# Substitutions in a minibinder against a Pseudomonadaceae dioxygenase

The target is a dioxygenase from Pseudomonadaceae.

Target sequence: MADFESICGYHAHVYFMTSEQEQTAQWIRSQIAERYPDVRIGRWHERPVGPHSQPMYQLAFSVADMPSVLPWLMCNQRGLSILIHPETRDAYREHAEYAAWLGTPLPLNLGALPRTTS

Starting binder sequence: NSWKGKKYSPEALIMLGILEVKKKFPDKPVQIVLPLVKPTNESQKILYALYKIDDKLFAIEYENGKAGEIKEVQ

Modelled complex:
């Protein structure tokens, strides 16, 4: 289990499938960009990539931004699924063990993630 | 548990709650449910974090920035 003090940041993945969900995801993306300029906003992936079973984009933010970004996402997720996980040295455990969901959990392809030697 | 006895922001305590729930239910996805109860006593702050696992709800009470035990609620 990760030591909470070793967490260097957080990722949120905003998923969408339908046209309505896509519009909502675009709105969230634009609001995050405007409100939280230090959040790194990843590429818009129209097809599943890595462990992600649906189209999505990533938000990457610091430990310092967590108290602002997380409540905003909780209040504005509007029926979308959003994966939240810490950023550590173990991508597999981040998604398998340390992750939680806003909205409905989605399946993840954990086999697509690199593994540590342990 | 390196987090026990330390003070954290309310949002960080929610993430700590995820770690504690995952220790007890390691193979199940966890949803974060918004805190249900805001403090009614301004001299003492209790923040509840609520998590959904399958069709069941679990609560972790927070008092003075310290997490309590995980309990199923119904």
């Amino acid at each position: 289990m990760a030591d909470f003090e070793s967490i260097c940041g957080y990722h949120a993945h905003v998923y969408f499938m339908t046209s309505e969900q896509e519009q909502t995801a675009q709105w969230i993306r634009s609001q995050i960009a405007e409100r939280y300029p230090d959040v790194r906003i990843g590429r818009w992936h129209e097809r599943p990539v890595g462990p992600h079973s649906q189209p999505m984009y990533q938000l990457a933010f610091s430990v310092a931004d967590m108290p602002s970004v997380l409540p905003w996402l909780m209040c504005n997720q509007r029926g979308l699924s959003i994966l939240i996980h810490p950023e550590t040295r173990d991508a597999y455990r981040e998604h398998a063990e340390y992750a939680a969901w806003l909205g409905t959990p989605l399946p993840l392809n954990l086999g697509a993630l690199p593994r540590t030697t342990s | 548990n390196s987090w026990k006895g330390k003070k954290y922001s309310p949002e960080a305590l929610i993430m700590l709650g995820i770690l504690e729930v995952k220790k007890k239910f390691p193979d199940k996805p966890v949803q974060i449910v918004l805190p249900l109860v805001k403090p009614t006593n301004e001299s003492q702050k209790i923040l509840y974090a609520l998590y959904k696992i399958d069709d069941k709800l679990f609560a972790i009470e927070y008092e003075n920035g310290k997490a309590g035990e995980i309990k199923e609620v119904q």

All structures and binding changes described here are computational predictions, not measurements.

## Y8W and V30E

With Y8W and V30E, predicted binding deteriorates sharply from the starting sequence. Binder Y8, in a loop, originally rests against target F4, while V30, in the first strand, forms a backbone hydrogen bond with target W101. The new design has no reliable pose. Tryptophan adds bulk and glutamate puts a charge beside the strand pairing, but either could be responsible. Neither is kept.

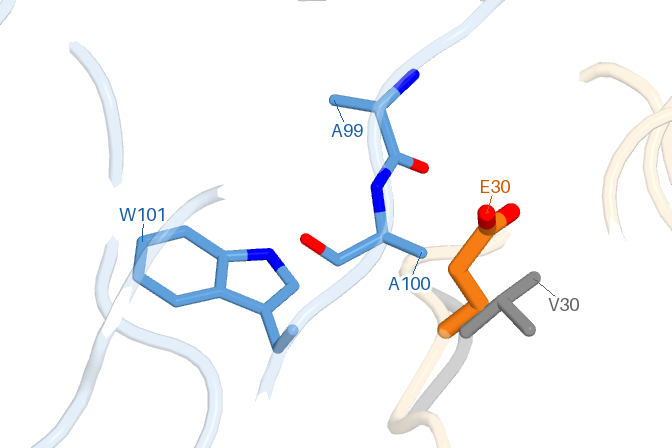
V30E is overlaid on the earlier pose near target A99, A100 and W101, with the old side chain gray, the new one orange and target residues blue. Only one of the repeated predictions is pictured each time, with dashes for its possible hydrogen bonds; a bond that most other predictions lack is treated as absent in the text.

## A12E and L19P

Applied to this binder, A12E and L19P are predicted to be beneficial for binding. Both lie in the first helix. Binder A12 only grazes target F4, whereas the longer glutamate lightly touches Y10, V63 and M66. Proline at 19 retains leucine's contacts with target F4 and Y98.

Elsewhere, binder S9 gains target P67, E11 gains L70 and I18 gains Y98, while binder Y8 and M15 leave target F4. Proline usually strains a helix, yet here the helix seems to settle favorably, though neither substitution can be credited alone. This design becomes the parent sequence.

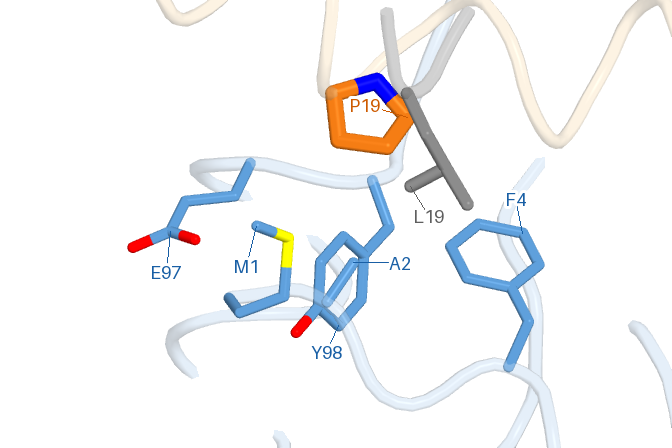
L19P is shown with target M1, A2, F4, E97 and Y98.

## Y48I

As for Y48I, the binder ends up binding much better in the prediction. Position 48, in the third strand, has no persistent target contact as either tyrosine or isoleucine. Binder I32 gains target L70, while P19 loses F4 and V30 loses A100.

These changes do not readily explain so large a gain. Isoleucine suits strands and may adjust how the binder's own fold supports the interface. Y48I is carried forward.

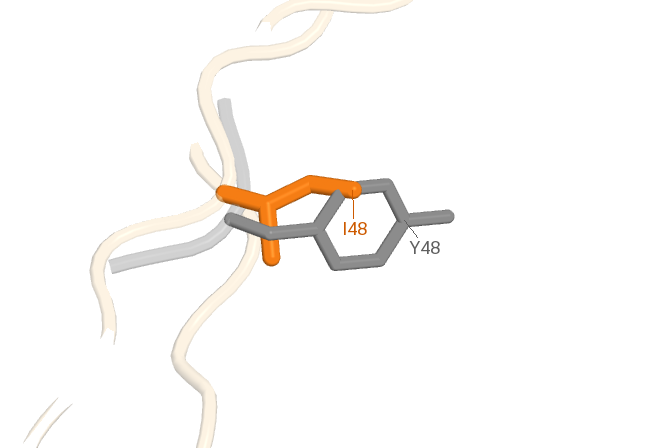
Y48I is shown with no target residue close enough to draw.

## K22A and V30S

With K22A and V30S, modelled binding falls far below that of the parent sequence. Binder K22, in the first helix, lies against target E97, and V30 pairs with target W101. Once both are shortened, the binder cannot be placed with confidence.

Alanine removes a positive charge near a glutamate, and serine gives up valine's hydrophobic, strand-favoring branch. Either loss might matter, and the parent sequence stays.

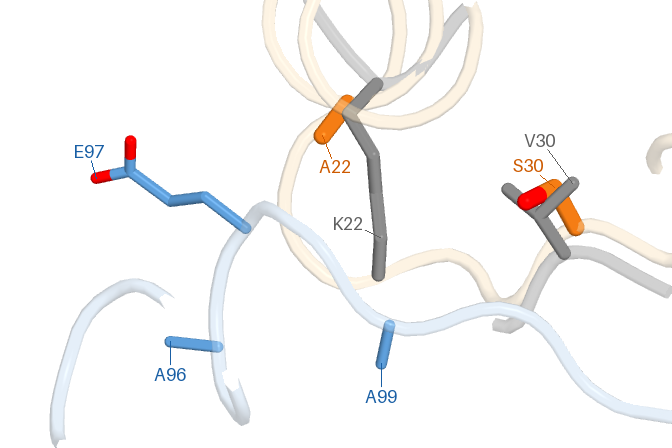
K22A and V30S are shown with target A96, E97 and A99.

## S2R and E12Y

The pair S2R and E12Y is predicted to be neutral for binding. Binder position 2, in a loop, makes no lasting target contact before or after. In the helix, E12 brushes target F4, Y10 and V63, while tyrosine brushes only F4 and Y10. Binder I32 also loses target A100.

An uncharged ring appears acceptable at 12, suggesting that glutamate's charge is not essential. The pair is not adopted.

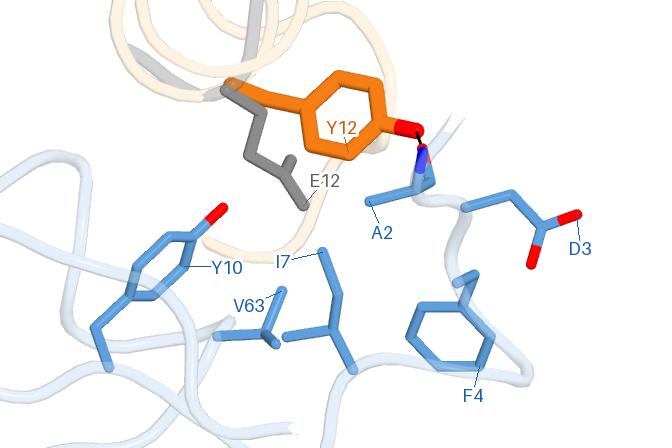
E12Y is shown with nearby target residues, including F4, Y10 and V63.

## V33A and L34A

After V33A and L34A, the binder is expected to bind worse. Both sit in the loop following the first strand. Binder V33 skims target M74, a contact alanine loses. L34 packs against target M74 and C75, whereas alanine barely reaches M74.

Binder P35 picks up target M74 and P19 picks up A2, but I18 loses A99, I32 loses L70 and Q31 stops packing against G103. The short side chains probably leave a hydrophobic patch on the target helix poorly covered. Both substitutions are dropped.

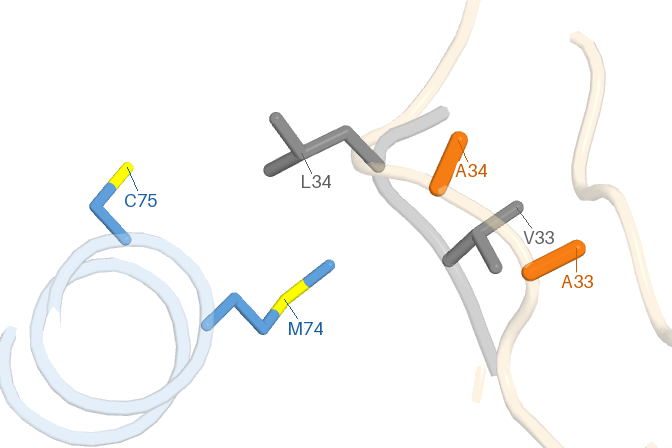
V33A and L34A are shown with target M74 and C75.

## L16H and I18V

With L16H and I18V, computed binding improves over the parent sequence. Both are in the first helix. Histidine at 16 packs against target F4, as leucine does. Valine at 18 keeps isoleucine's contacts with target Y98 and A100 but gives up A99, and binder M15 loses target M66.

A histidine ring can suit an aromatic neighbor, and valine may fit more easily, but the contacts do not account for the gain or show which substitution supplies it. Both enter the parent sequence.

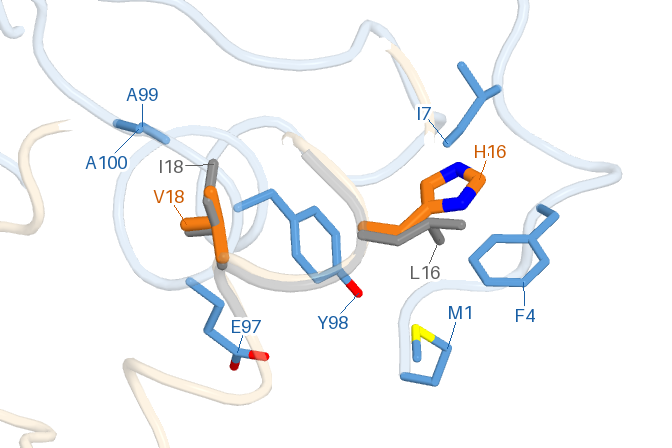
L16H and I18V are shown with nearby target residues, including F4, Y98, A99 and A100.

## P19L and V30R

Applied together, P19L and V30R are predicted to be highly detrimental. In the parent sequence, binder P19 packs against target Y98 and V30 hydrogen-bonds to target W101. The new design yields no dependable pose.

Leucine at 19 is compatible with the starting complex, so suspicion falls more on the long, charged arginine. Every polar replacement of V30 so far accompanies a lost pose, although always with a second substitution. Neither change is retained.

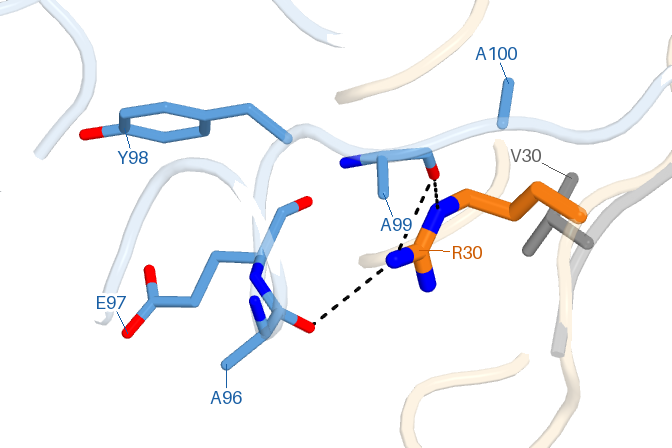
V30R is shown with target A96, E97, Y98, A99 and A100.

## L34I

As for L34I, predicted binding ends up about as good as before. In this binder loop, leucine touches target M74 and C75, while isoleucine holds only M74. Binder K22 also loses its packing against target E97.

Set beside the double alanine design, this suggests that hydrophobic bulk near M74 matters more than exact shape. The parent sequence keeps leucine.

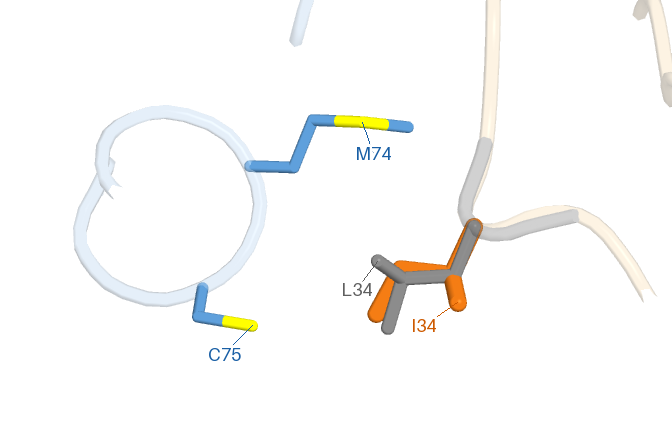
L34I is shown with target M74 and C75.

## Y8W and P19H

With Y8W and P19H, binding is predicted to deteriorate greatly. Binder Y8 has no stable target contact in this parent sequence, and tryptophan reaches target F4. Histidine at 19 keeps proline's contact with target Y98, adds F4 and hydrogen-bonds to the backbone of E97. Binder M15 regains target M66.

However, binder E12 loses target V63, V18 loses Y98 and I32 loses L70. The larger rings may win local contacts at the expense of the overall fit. Their effects cannot be separated, and both are discarded.

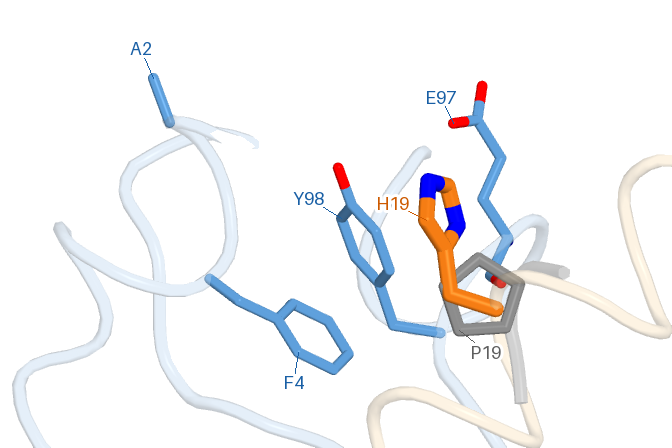
P19H is shown with target A2, F4, E97 and Y98.

## Q31E

On its own, Q31E is predicted to be severely detrimental to binding. Binder Q31, in the first strand, hydrogen-bonds to the backbone of target G103 and packs against P105. With glutamate, no credible pose emerges.

The two side chains are nearly the same size, but glutamate is negative and cannot donate a hydrogen bond. A carboxylate facing a backbone carbonyl would plausibly be unfavorable. Glutamine stays.

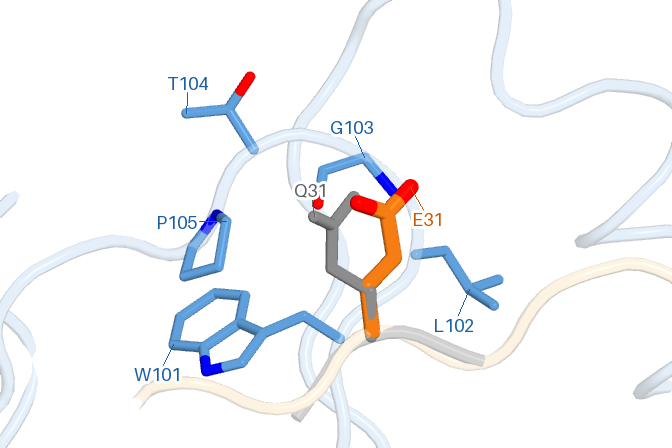
Q31E is overlaid on the earlier pose beside target W101, L102, G103, T104 and P105.

## V30I

Given V30I, the binder is modelled to bind about as well as before. Isoleucine preserves valine's backbone hydrogen bond with target W101, although binder K22 no longer packs against target E97.

Both residues are hydrophobic and branched near the backbone, unlike glutamate, serine and arginine. That character may help hold the strand in position for pairing. With no gain, valine remains.

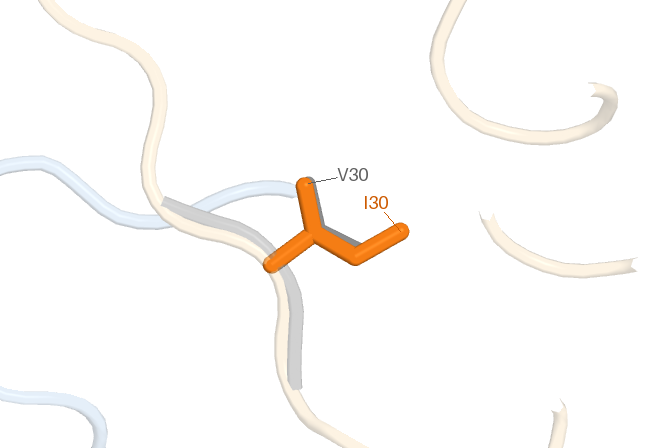
V30I is shown without target residues, as none is near enough to draw.

## E12A

With E12A, predicted binding drops far below that of the parent sequence. Binder E12 now packs against target V63, and alanine makes no sustained contact. The pose shifts: binder E11 leaves target P67, L70 and P71 and hydrogen-bonds to Y10, while binder P10 moves onto target P67 and P71.

Since tyrosine is tolerated at 12 in an earlier design, reach seems more important than charge for seating the helix. The result also suggests that A12E contributes to the earlier paired gain. Glutamate is retained.

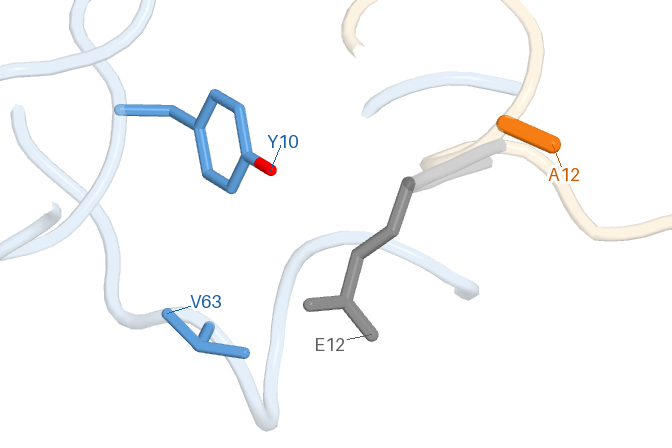
E12A is shown with target Y10 and V63.

## Q31S

Applied to this binder, Q31S is predicted to be neutral. Serine keeps the hydrogen bond to the backbone of target G103 and packs against W101 in place of P105. Binder I32 gains target M74.

Serine and glutamine differ in length, but both are uncharged and can donate a hydrogen bond, which may be what glutamate lacks here. The parent sequence is unchanged.

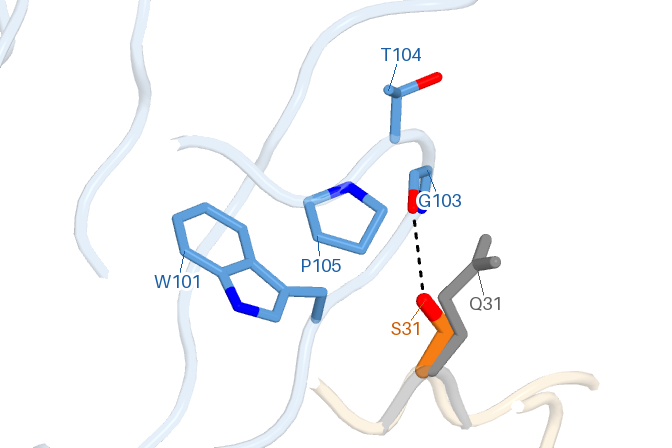
Q31S is shown with target W101, G103, T104 and P105.

## E12H and I32V

As for E12H and I32V, the binder ends up with much worse predicted binding. Binder E12 contacts target V63. I32, in the first strand, packs among target L70, A100 and L102 and pairs through its backbone with W101. The substituted binder has no trustworthy pose.

Valine may underfill that hydrophobic site, or histidine may fit poorly at 12 despite its length. Neither is tested alone, and neither is kept.

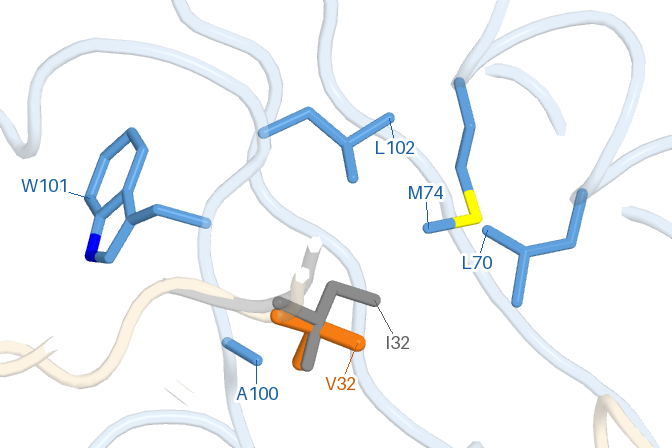
I32V is overlaid on the earlier pose among target L70, M74, A100, W101 and L102.

## W3Q and K4E

With W3Q and K4E, computed binding holds steady versus the parent sequence. Neither position in the binder's N-terminal loop touches the target consistently, before or after, and the only lost contact is binder K22's packing against target E97.

Distance from the interface probably explains why removing an aromatic ring and reversing a charge matter so little. The pair is not carried forward.

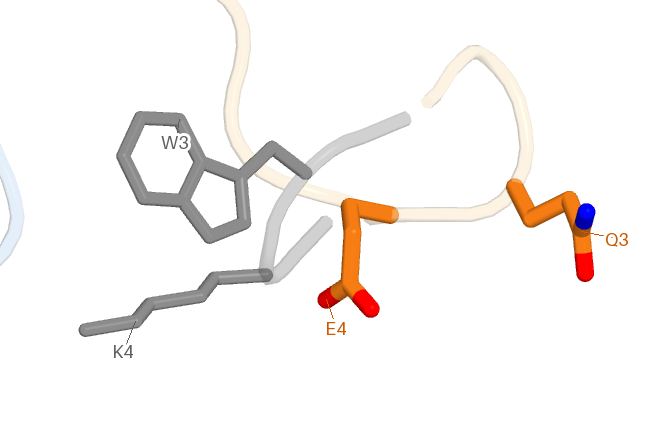
W3Q and K4E are shown with the old binder overlaid on the new pose and no target residue close enough to draw.

## What the predictions favor

The best design carries A12E, L16H, I18V, L19P and Y48I. It has a confidently modelled interface and is predicted to bind far better than the starting binder.

Final binder sequence: NSWKGKKYSPEELIMHGVPEVKKKFPDKPVQIVLPLVKPTNESQKILIALYKIDDKLFAIEYENGKAGEIKEVQ

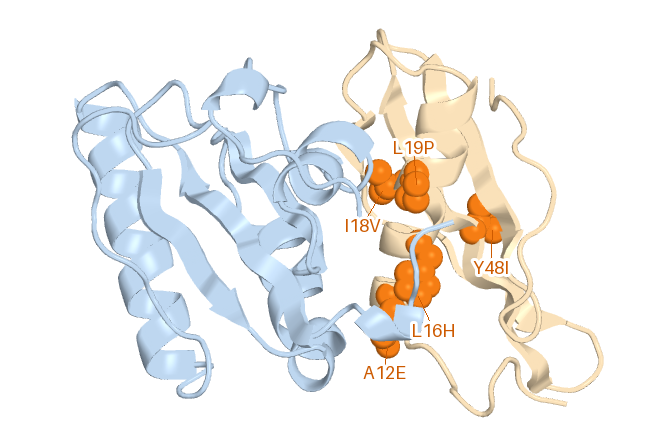
The final complex has the target in pale blue, the binder in pale orange and the side chains that differ from the start as orange spheres.

The predictions favor a binder strand that pairs with target W101 through the backbones of positions 30 and 32. Valine or isoleucine suits 30, and an uncharged hydrogen-bond donor suits 31, facing target G103. Isoleucine at 32 fits among target L70, A100 and L102. Just beyond, leucine or isoleucine at 34 covers target M74.

The first helix supplies the other main surface. Binder E11 lies against target M66, P67, L70 and P71, and M15 against Y10 and I84. Position 12 appears to need reach, with glutamate extending to target V63. Binder H16 meets target F4, the compact V18 and P19 meet Y98, and K22 hydrogen-bonds to the backbone of A96. Away from the target, isoleucine is strongly preferred over tyrosine at 48.

The clearest substitutions to avoid are glutamate at 31 and alanine at 12. On evidence from paired substitutions only, the predictions also discourage polar residues at 30, trimming 22, 32 or the 33–34 loop, tryptophan at 8, and histidine at 12 or 19.